Mutating a minibinder against a bacterial VRR-NUC domain protein

The target is a bacterial VRR-NUC domain protein, with this sequence: MITKPAPLESSIVKAILKYLNSLPECYAVKTYGDAKRAGTPDIDGCLKGRSLKLEVKRPEPYGTPLTKLQAETLERWRKAGAITGVVRSVQDVKELLQKEGVIEK

The starting binder is: LNRRDYREIFDDYLPEARRAGEVSAPESPEQDEAMLRTFVGYNLGLGAGETPEAQRQVDAVLRQQ

Backbone model:
Amino acid sequence: MITKPAPLESSIVKAILKYLNSLPECYAVKTYGDAKRAGTPDIDGCLKGRSLKLEVKRPEPYGTPLTKLQAETLERWRKAGAITGVVRSVQDVKELLQKEGVIEK
Amino acid sequence: LNRRDYREIFDDYLPEARRAGEVSAPESPEQDEAMLRTFVGYNLGLGAGETPEAQRQVDAVLRQQ
């Protein structure tokens, strides 16, 4: 009777952006690009002066796996000092930011 | 995020998911509420949110102003 499907990636991106843009000292956008390089993270932002680069995936087992290029791109950003991660929910983002010490709860 | 936030996101999600063949249109307000609650559960990292513990967390989110 009632279906309970996992959210689409686009809806997860929207939820995460709404959360991030509600935080003080944070601004984040969905990456778009006619000339977008392969592997570019889905969300680009800045939080308290730190670059924020997030790849968004649907919850397991749905969606597509993280590609090698996506992983390599995130690692390059991480080595440069950005907050990076693969996230599947608003909760995942909160946990990442708590681990990075940029939010308390 | 609160009920209003999730309602806005869910309302954008639902037509897209219907076009992709992943969900049906809700046939009643009760079905609509259940689908919204499931959507919130996933966004809290709780999967479909079917356990009583998960439902209490969904309830807490939906009570926020």

All structures and binding effects here, however plausible, are computed rather than measured.

Q: Binder Glu8, in helix 1, forms a salt bridge with target Lys18. What does E8K do to the interaction?

A: It is predicted to loosen it greatly, leaving no reliable binding mode. Lysine probably turns an attraction into repulsion between positive charges. The starting design stays.

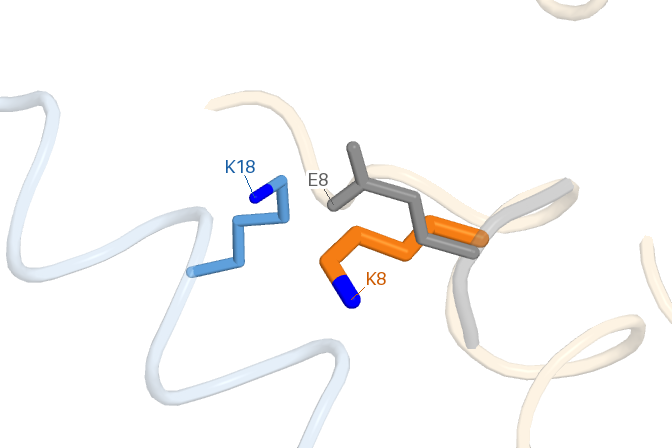
E8K on the earlier pose beside target Lys18, with the old side chain gray, the new one orange and target residues blue. These views use one predicted model apiece and draw its polar contacts as dashes; the description keeps to bonds found in a majority of the models.

Q: Binder Ile9, in helix 1, rests against target Ser11, Lys14 and Ala15, while loop residue Ala48 grazes target Lys4. Does I9W+A48E raise, lower or preserve binding?

A: It sharply lowers predicted binding, and the mutant cannot be placed with confidence. Tryptophan may be too bulky against the target helix, though either mutation could be responsible. Both are dropped.

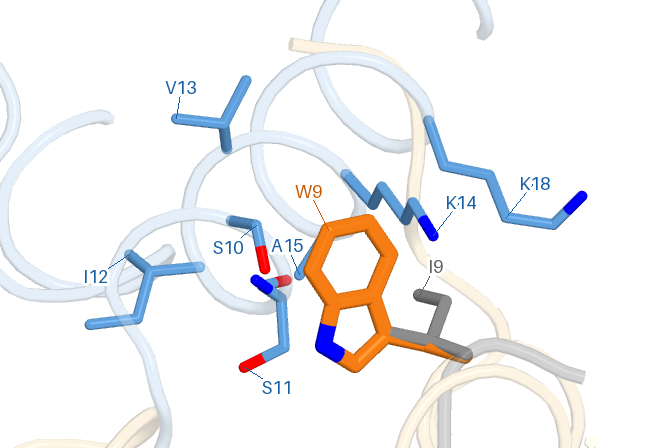
I9W on the earlier pose, near target Ser11, Lys14, Ala15 and Lys18.

Q: Binder Ala20, in helix 1, has no lasting target contact, and Leu44, in helix 2, brushes target Gln91. If the budget covers only mutants that improve binding, does A20R+L44H qualify?

A: It qualifies: predicted binding rises greatly, making this the best design so far. Arg20 lies against target Leu8, while His44 only skims target Ser89, Gln91 and Lys94. Binder Phe10 and Tyr13 also reach target Pro5, although Glu16 loses its hydrogen bond to target Ser10. Arginine's long hydrocarbon stem may cover Leu8 well enough to offset the like charge of nearby target Arg58, but neither mutation is tested alone.

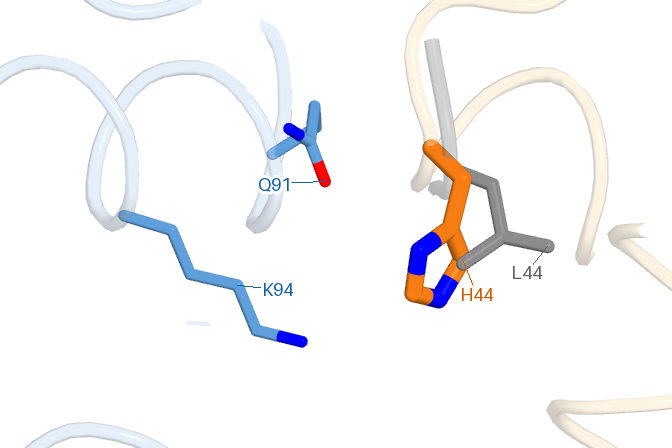
L44H beside target Gln91 and Lys94.

Q: Binder Arg20 contacts target Leu8. In the central loop, Glu22 pairs with target Arg58 and Glu27 touches target Met1. Asn43, in helix 2, makes backbone hydrogen bonds with target Val90 and Gln91. Is R20T+E22R+E27L+N43G a good or bad idea for binding?

A: A bad idea, with a steep predicted drop and no dependable pose. Arg22 would face another arginine, and glycine could destabilize helix 2, but the four effects cannot be separated. None is kept.

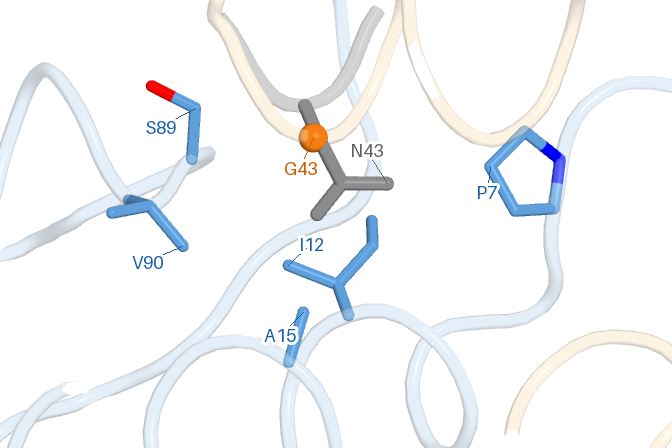
N43G near target Pro7, Ile12, Ala15, Ser89 and Val90.

Q: Binder Leu1, at the N-terminus, touches target Ala15, Lys18 and Val90, and Ile9 spans target Ser11, Lys14, Ala15 and Lys18. Loop residue Ala25 grazes target Met1, which Gln31 of helix 2 also contacts. What does L1A+I9V+A25T+Q31S do to the interaction?

A: The modelled interaction becomes much looser, with no convincing arrangement, and the mutant is discarded. Shortening both Leu1 and Ile9 plausibly removes nonpolar packing, though the other mutations may contribute.

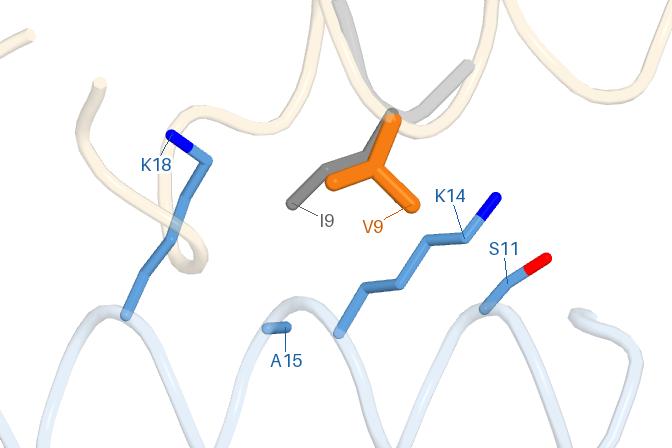
I9V on the earlier pose, facing target Ser11, Lys14, Ala15 and Lys18.

Q: Binder Ser24, in the central loop, touches target Met1 and hydrogen-bonds to the backbone of target Ile2. Does S24A raise, lower or preserve binding?

A: It roughly preserves predicted binding, so the best design so far stands. Ala24 loses those bonds and merely brushes target Thr3. Hydrogen bonds to a probably flexible chain end, where water competes for them, seem to be worth little.

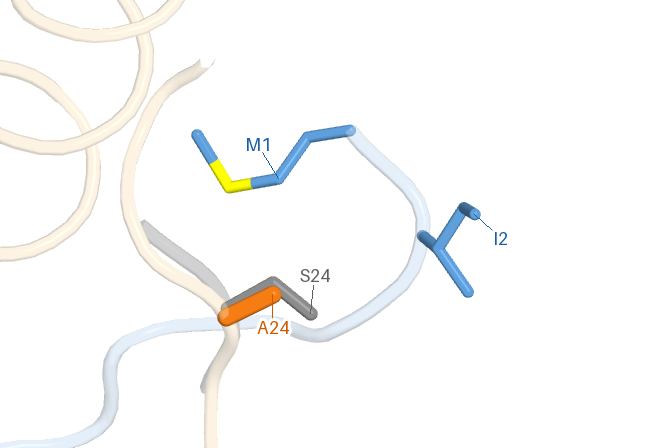
S24A beside target Met1 and Ile2.

Q: Binder Asn43 holds target Val90 and Gln91 through backbone hydrogen bonds. With room only for improvements, does N43L make the cut?

A: It does: computed binding goes up, and this becomes the best design so far. Leu43 keeps the backbone bond to Val90, loses the one to Gln91, and nestles against target Pro7, Ile12 and Ala15. These form a nonpolar patch, which leucine likely fills better than a polar amide does.

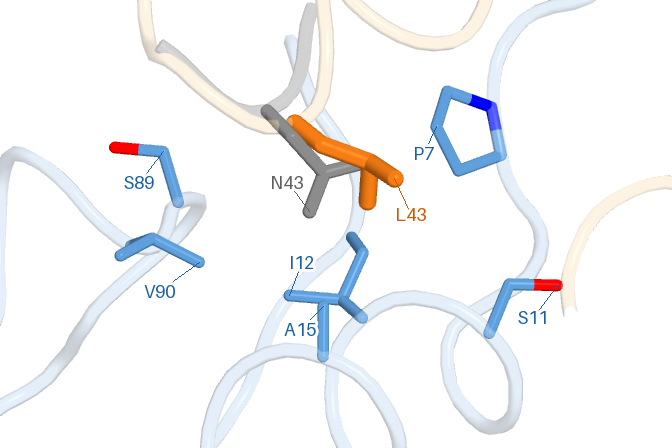
N43L among target Pro7, Ile12, Ala15 and Val90.

Q: Binder Asp5, in helix 1, forms a salt bridge with target Lys18, and loop residue Val23 touches target Pro5. Tyr42, in helix 2, covers target Pro5, Ala6, Pro7 and Pro59, while Gly45, just past that helix, skims target Ser89 and Gln91. Is D5Y+V23Q+Y42F+G45L a good idea?

A: No, expected affinity falls heavily and no trustworthy pose emerges. Losing the salt bridge or stiffening the turn at Gly45 could each matter, but no single cause is isolated. All four are dropped.

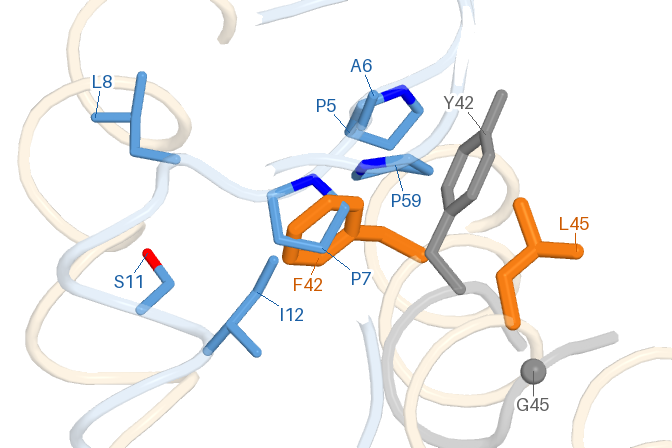
Y42F+G45L on the earlier pose, with target Pro5, Ala6, Pro7 and Pro59 among the residues drawn.

Q: In binder helix 1, Phe10 grazes target Pro5, and Tyr13 lies along target Pro5 through Leu8, hydrogen-bonding to the backbone of Ala6. Binder Tyr42 covers much of the same stretch, and loop residue Glu50 pairs with target Lys4. What does F10W+Y13V+Y42L+E50D do to the interaction?

A: It is predicted to loosen it severely, leaving the binder's placement uncertain, and is not kept. Flat aromatic rings pack well against prolines, so removing both tyrosines is a plausible cause, though not an isolated one.

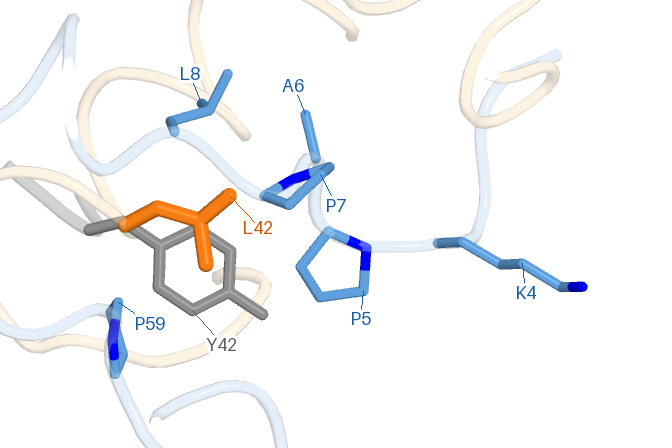
Y42L near target Pro5, Ala6, Pro7 and Pro59.

Q: Binder Ser24 now only brushes target Met1 and Ile2, Ala25 and Gln31 have no persistent target contacts, and His44 rests on target Val90. Does S24A+A25Q+Q31D+H44L raise, lower or preserve binding?

A: It raises predicted binding, and all four mutations enter the best design so far. Ala24 grazes target Ile2, the restored Leu44 skims target Ser89 and Gln91, and Gln25 and Asp31 make no stable contact. Elsewhere, binder Glu22 gains a backbone hydrogen bond with target Thr3, and Leu1 reaches target Tyr19. The benefit may be indirect, perhaps through loop shape, and cannot be assigned to one mutation.

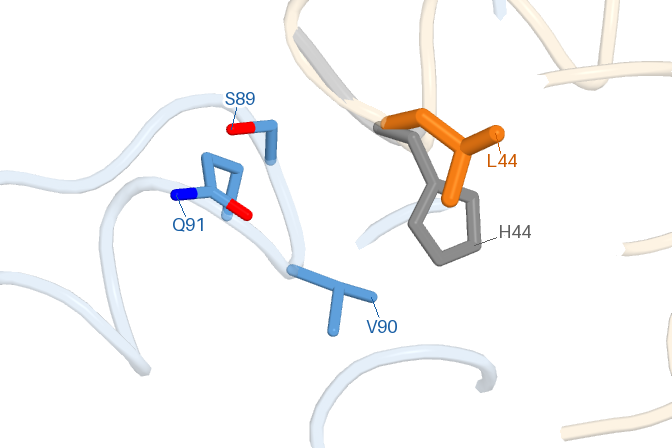
H44L beside target Ser89, Val90 and Gln91.

Q: Binder Ile9 sits against target Ser11, Lys14, Ala15 and Lys18. If only gains in binding are worth paying for, does I9F qualify?

A: It does not; predicted binding goes far down. The binder shifts, Phe9 has no lasting target contact, and binder Leu1 and Asp5 lose packing against the target helix. The ring probably cannot fit where isoleucine does, which agrees with the earlier tryptophan mutant. Ile9 stays.

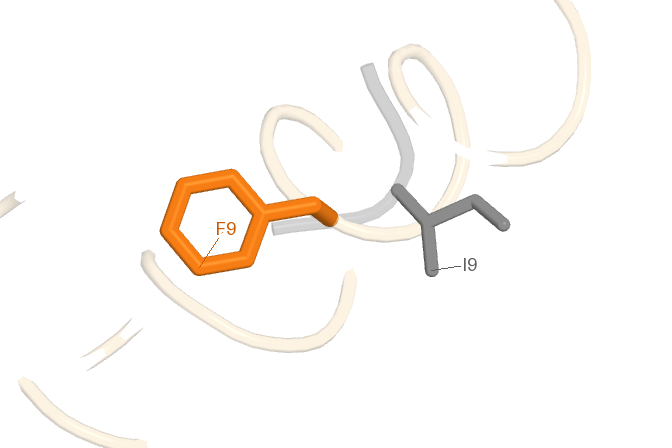
I9F with the old binder laid onto the new pose, where no target residue is near enough to draw.

Q: Binder Phe39, in helix 2, contacts target Pro7 and Ser11, and Gly45 lightly touches target Ser89 and Gln91. Is F39L+G45V a good or bad idea for binding?

A: A bad one, as computed affinity drops a long way. Leu39 keeps Pro7 but loses Ser11, and Val45 adds no packing. Binder Leu43 picks up target Ser11, while Glu22 loses its backbone bond to target Thr3. The missing ring or a strained turn at Val45 could be responsible. Neither mutation is kept.

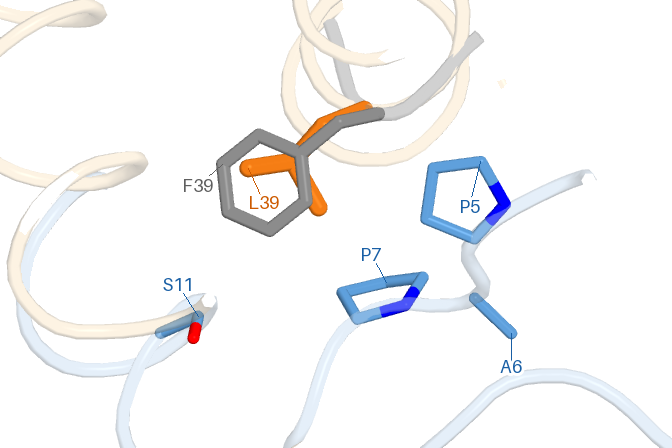
F39L near target Pro5, Ala6, Pro7 and Ser11.

Q: Binder Leu1 lies against target Ala15, Lys18 and Tyr19. What does L1F do to the interaction?

A: It loosens the predicted interaction greatly, so Leu1 stays. Phe1 touches the same target residues, and binder Ala48 even gains contact with target Lys4. The contacts do not explain this loss.

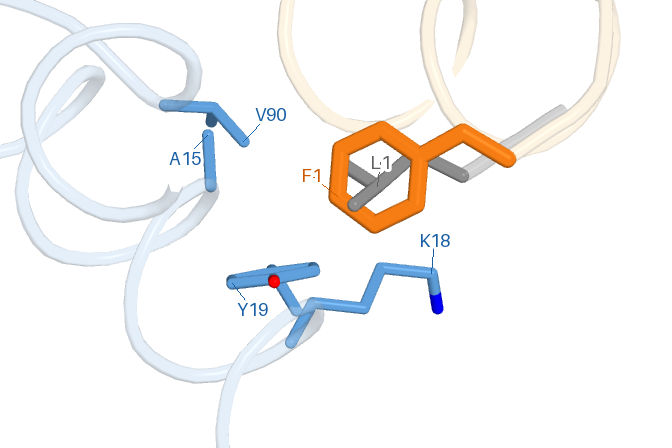
L1F near target Ala15, Lys18, Tyr19 and Val90.

Q: Binder Gly21, in the central loop, grazes target Met1 and Ile2, and Leu43 fills the patch at target Pro7, Ile12 and Ala15. Does G21K+L43R raise, lower or preserve binding?

A: It lowers modelled binding drastically, with no credible pose, and is set aside. Pushing a charge into the nonpolar patch is a likely cause, though losing the loop glycine may also hurt.

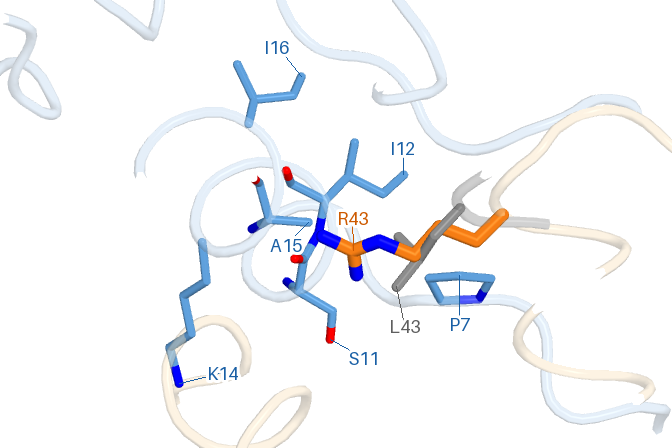
L43R on the earlier pose, near target Pro7, Ser11, Ile12 and Ala15.

Q: Binder Tyr42 covers target Pro5, Ala6, Pro7 and Pro59. On a budget reserved for better binding, does Y42H qualify?

A: No, predicted binding goes down, though less steeply than with L1F. His42 keeps Ala6, Pro7 and Pro59 but loses Pro5, and binder Glu22 loses its backbone bond to target Thr3. The smaller, more polar ring probably covers the prolines less well. Tyr42 stays.

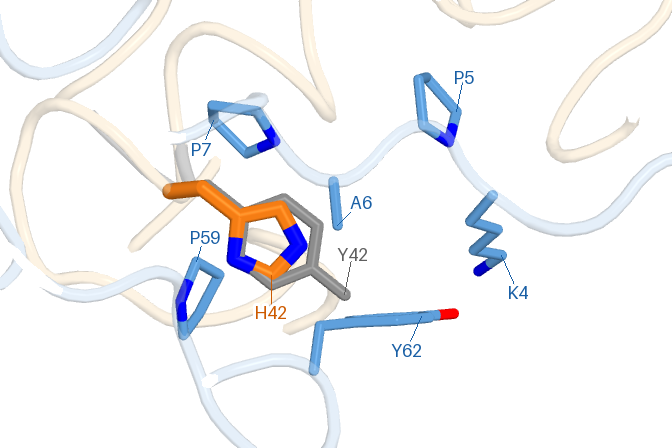
Y42H near target Pro5, Ala6, Pro7 and Pro59.

Q: Binder Tyr13 runs along target Pro5 through Leu8 and hydrogen-bonds to the Ala6 backbone, while Arg20 touches target Leu8 close to Arg58. Is Y13A+R20L a good idea for binding?

A: No, expected affinity falls sharply, and the pair is dropped. Leu20 still contacts Leu8 and removes the like charge, but Ala13 only brushes target Ser11. Binder Met35 and Thr38 lose target Pro5, and Glu50 loses its salt bridge to target Lys4. Removing the tyrosine is the likelier cause, although it is not tested alone.

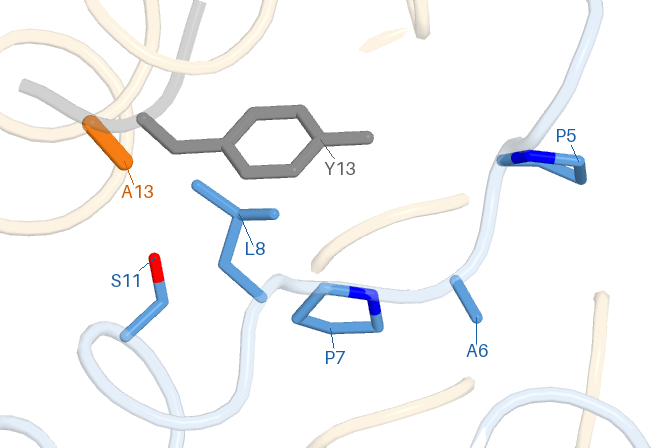
Y13A near target Pro5, Ala6, Pro7, Leu8 and Ser11.

The overall best design carries A20R+S24A+A25Q+Q31D+N43L and is predicted to bind far better than the start, with a confidently modelled interface. Its sequence is: LNRRDYREIFDDYLPEARRRGEVAQPESPEDDEAMLRTFVGYLLGLGAGETPEAQRQVDAVLRQQ

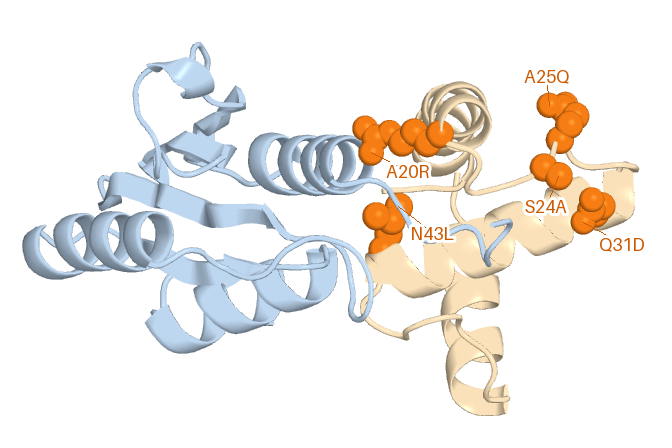
The final complex, with the target pale blue, the binder pale orange and side chains that differ from the start shown as orange spheres.

The predictions favor a binder that covers the target's proline-rich stretch from Pro5 to Leu8 with aromatic rings, here Tyr13, Phe39 and Tyr42, and reaches target Leu8 with a long side chain such as Arg20. Along the adjoining target helix they favor aliphatic residues of moderate size: Leu1, Ile9 and Leu43, the last filling the patch at target Pro7, Ile12 and Ala15. Acidic side chains meet the surrounding positive charges, with binder Asp5 and Glu8 at target Lys18, Asp12 at target Lys14, Glu22 at target Arg58 and Glu50 at target Lys4.

The clearest predicted things to avoid are a positive charge at binder position 8, phenylalanine at 1 or 9, and histidine at 42. Combined mutants also caution, less directly, against shrinking Tyr13 or Phe39, placing a charge at 43, and replacing Gly21 or Gly45.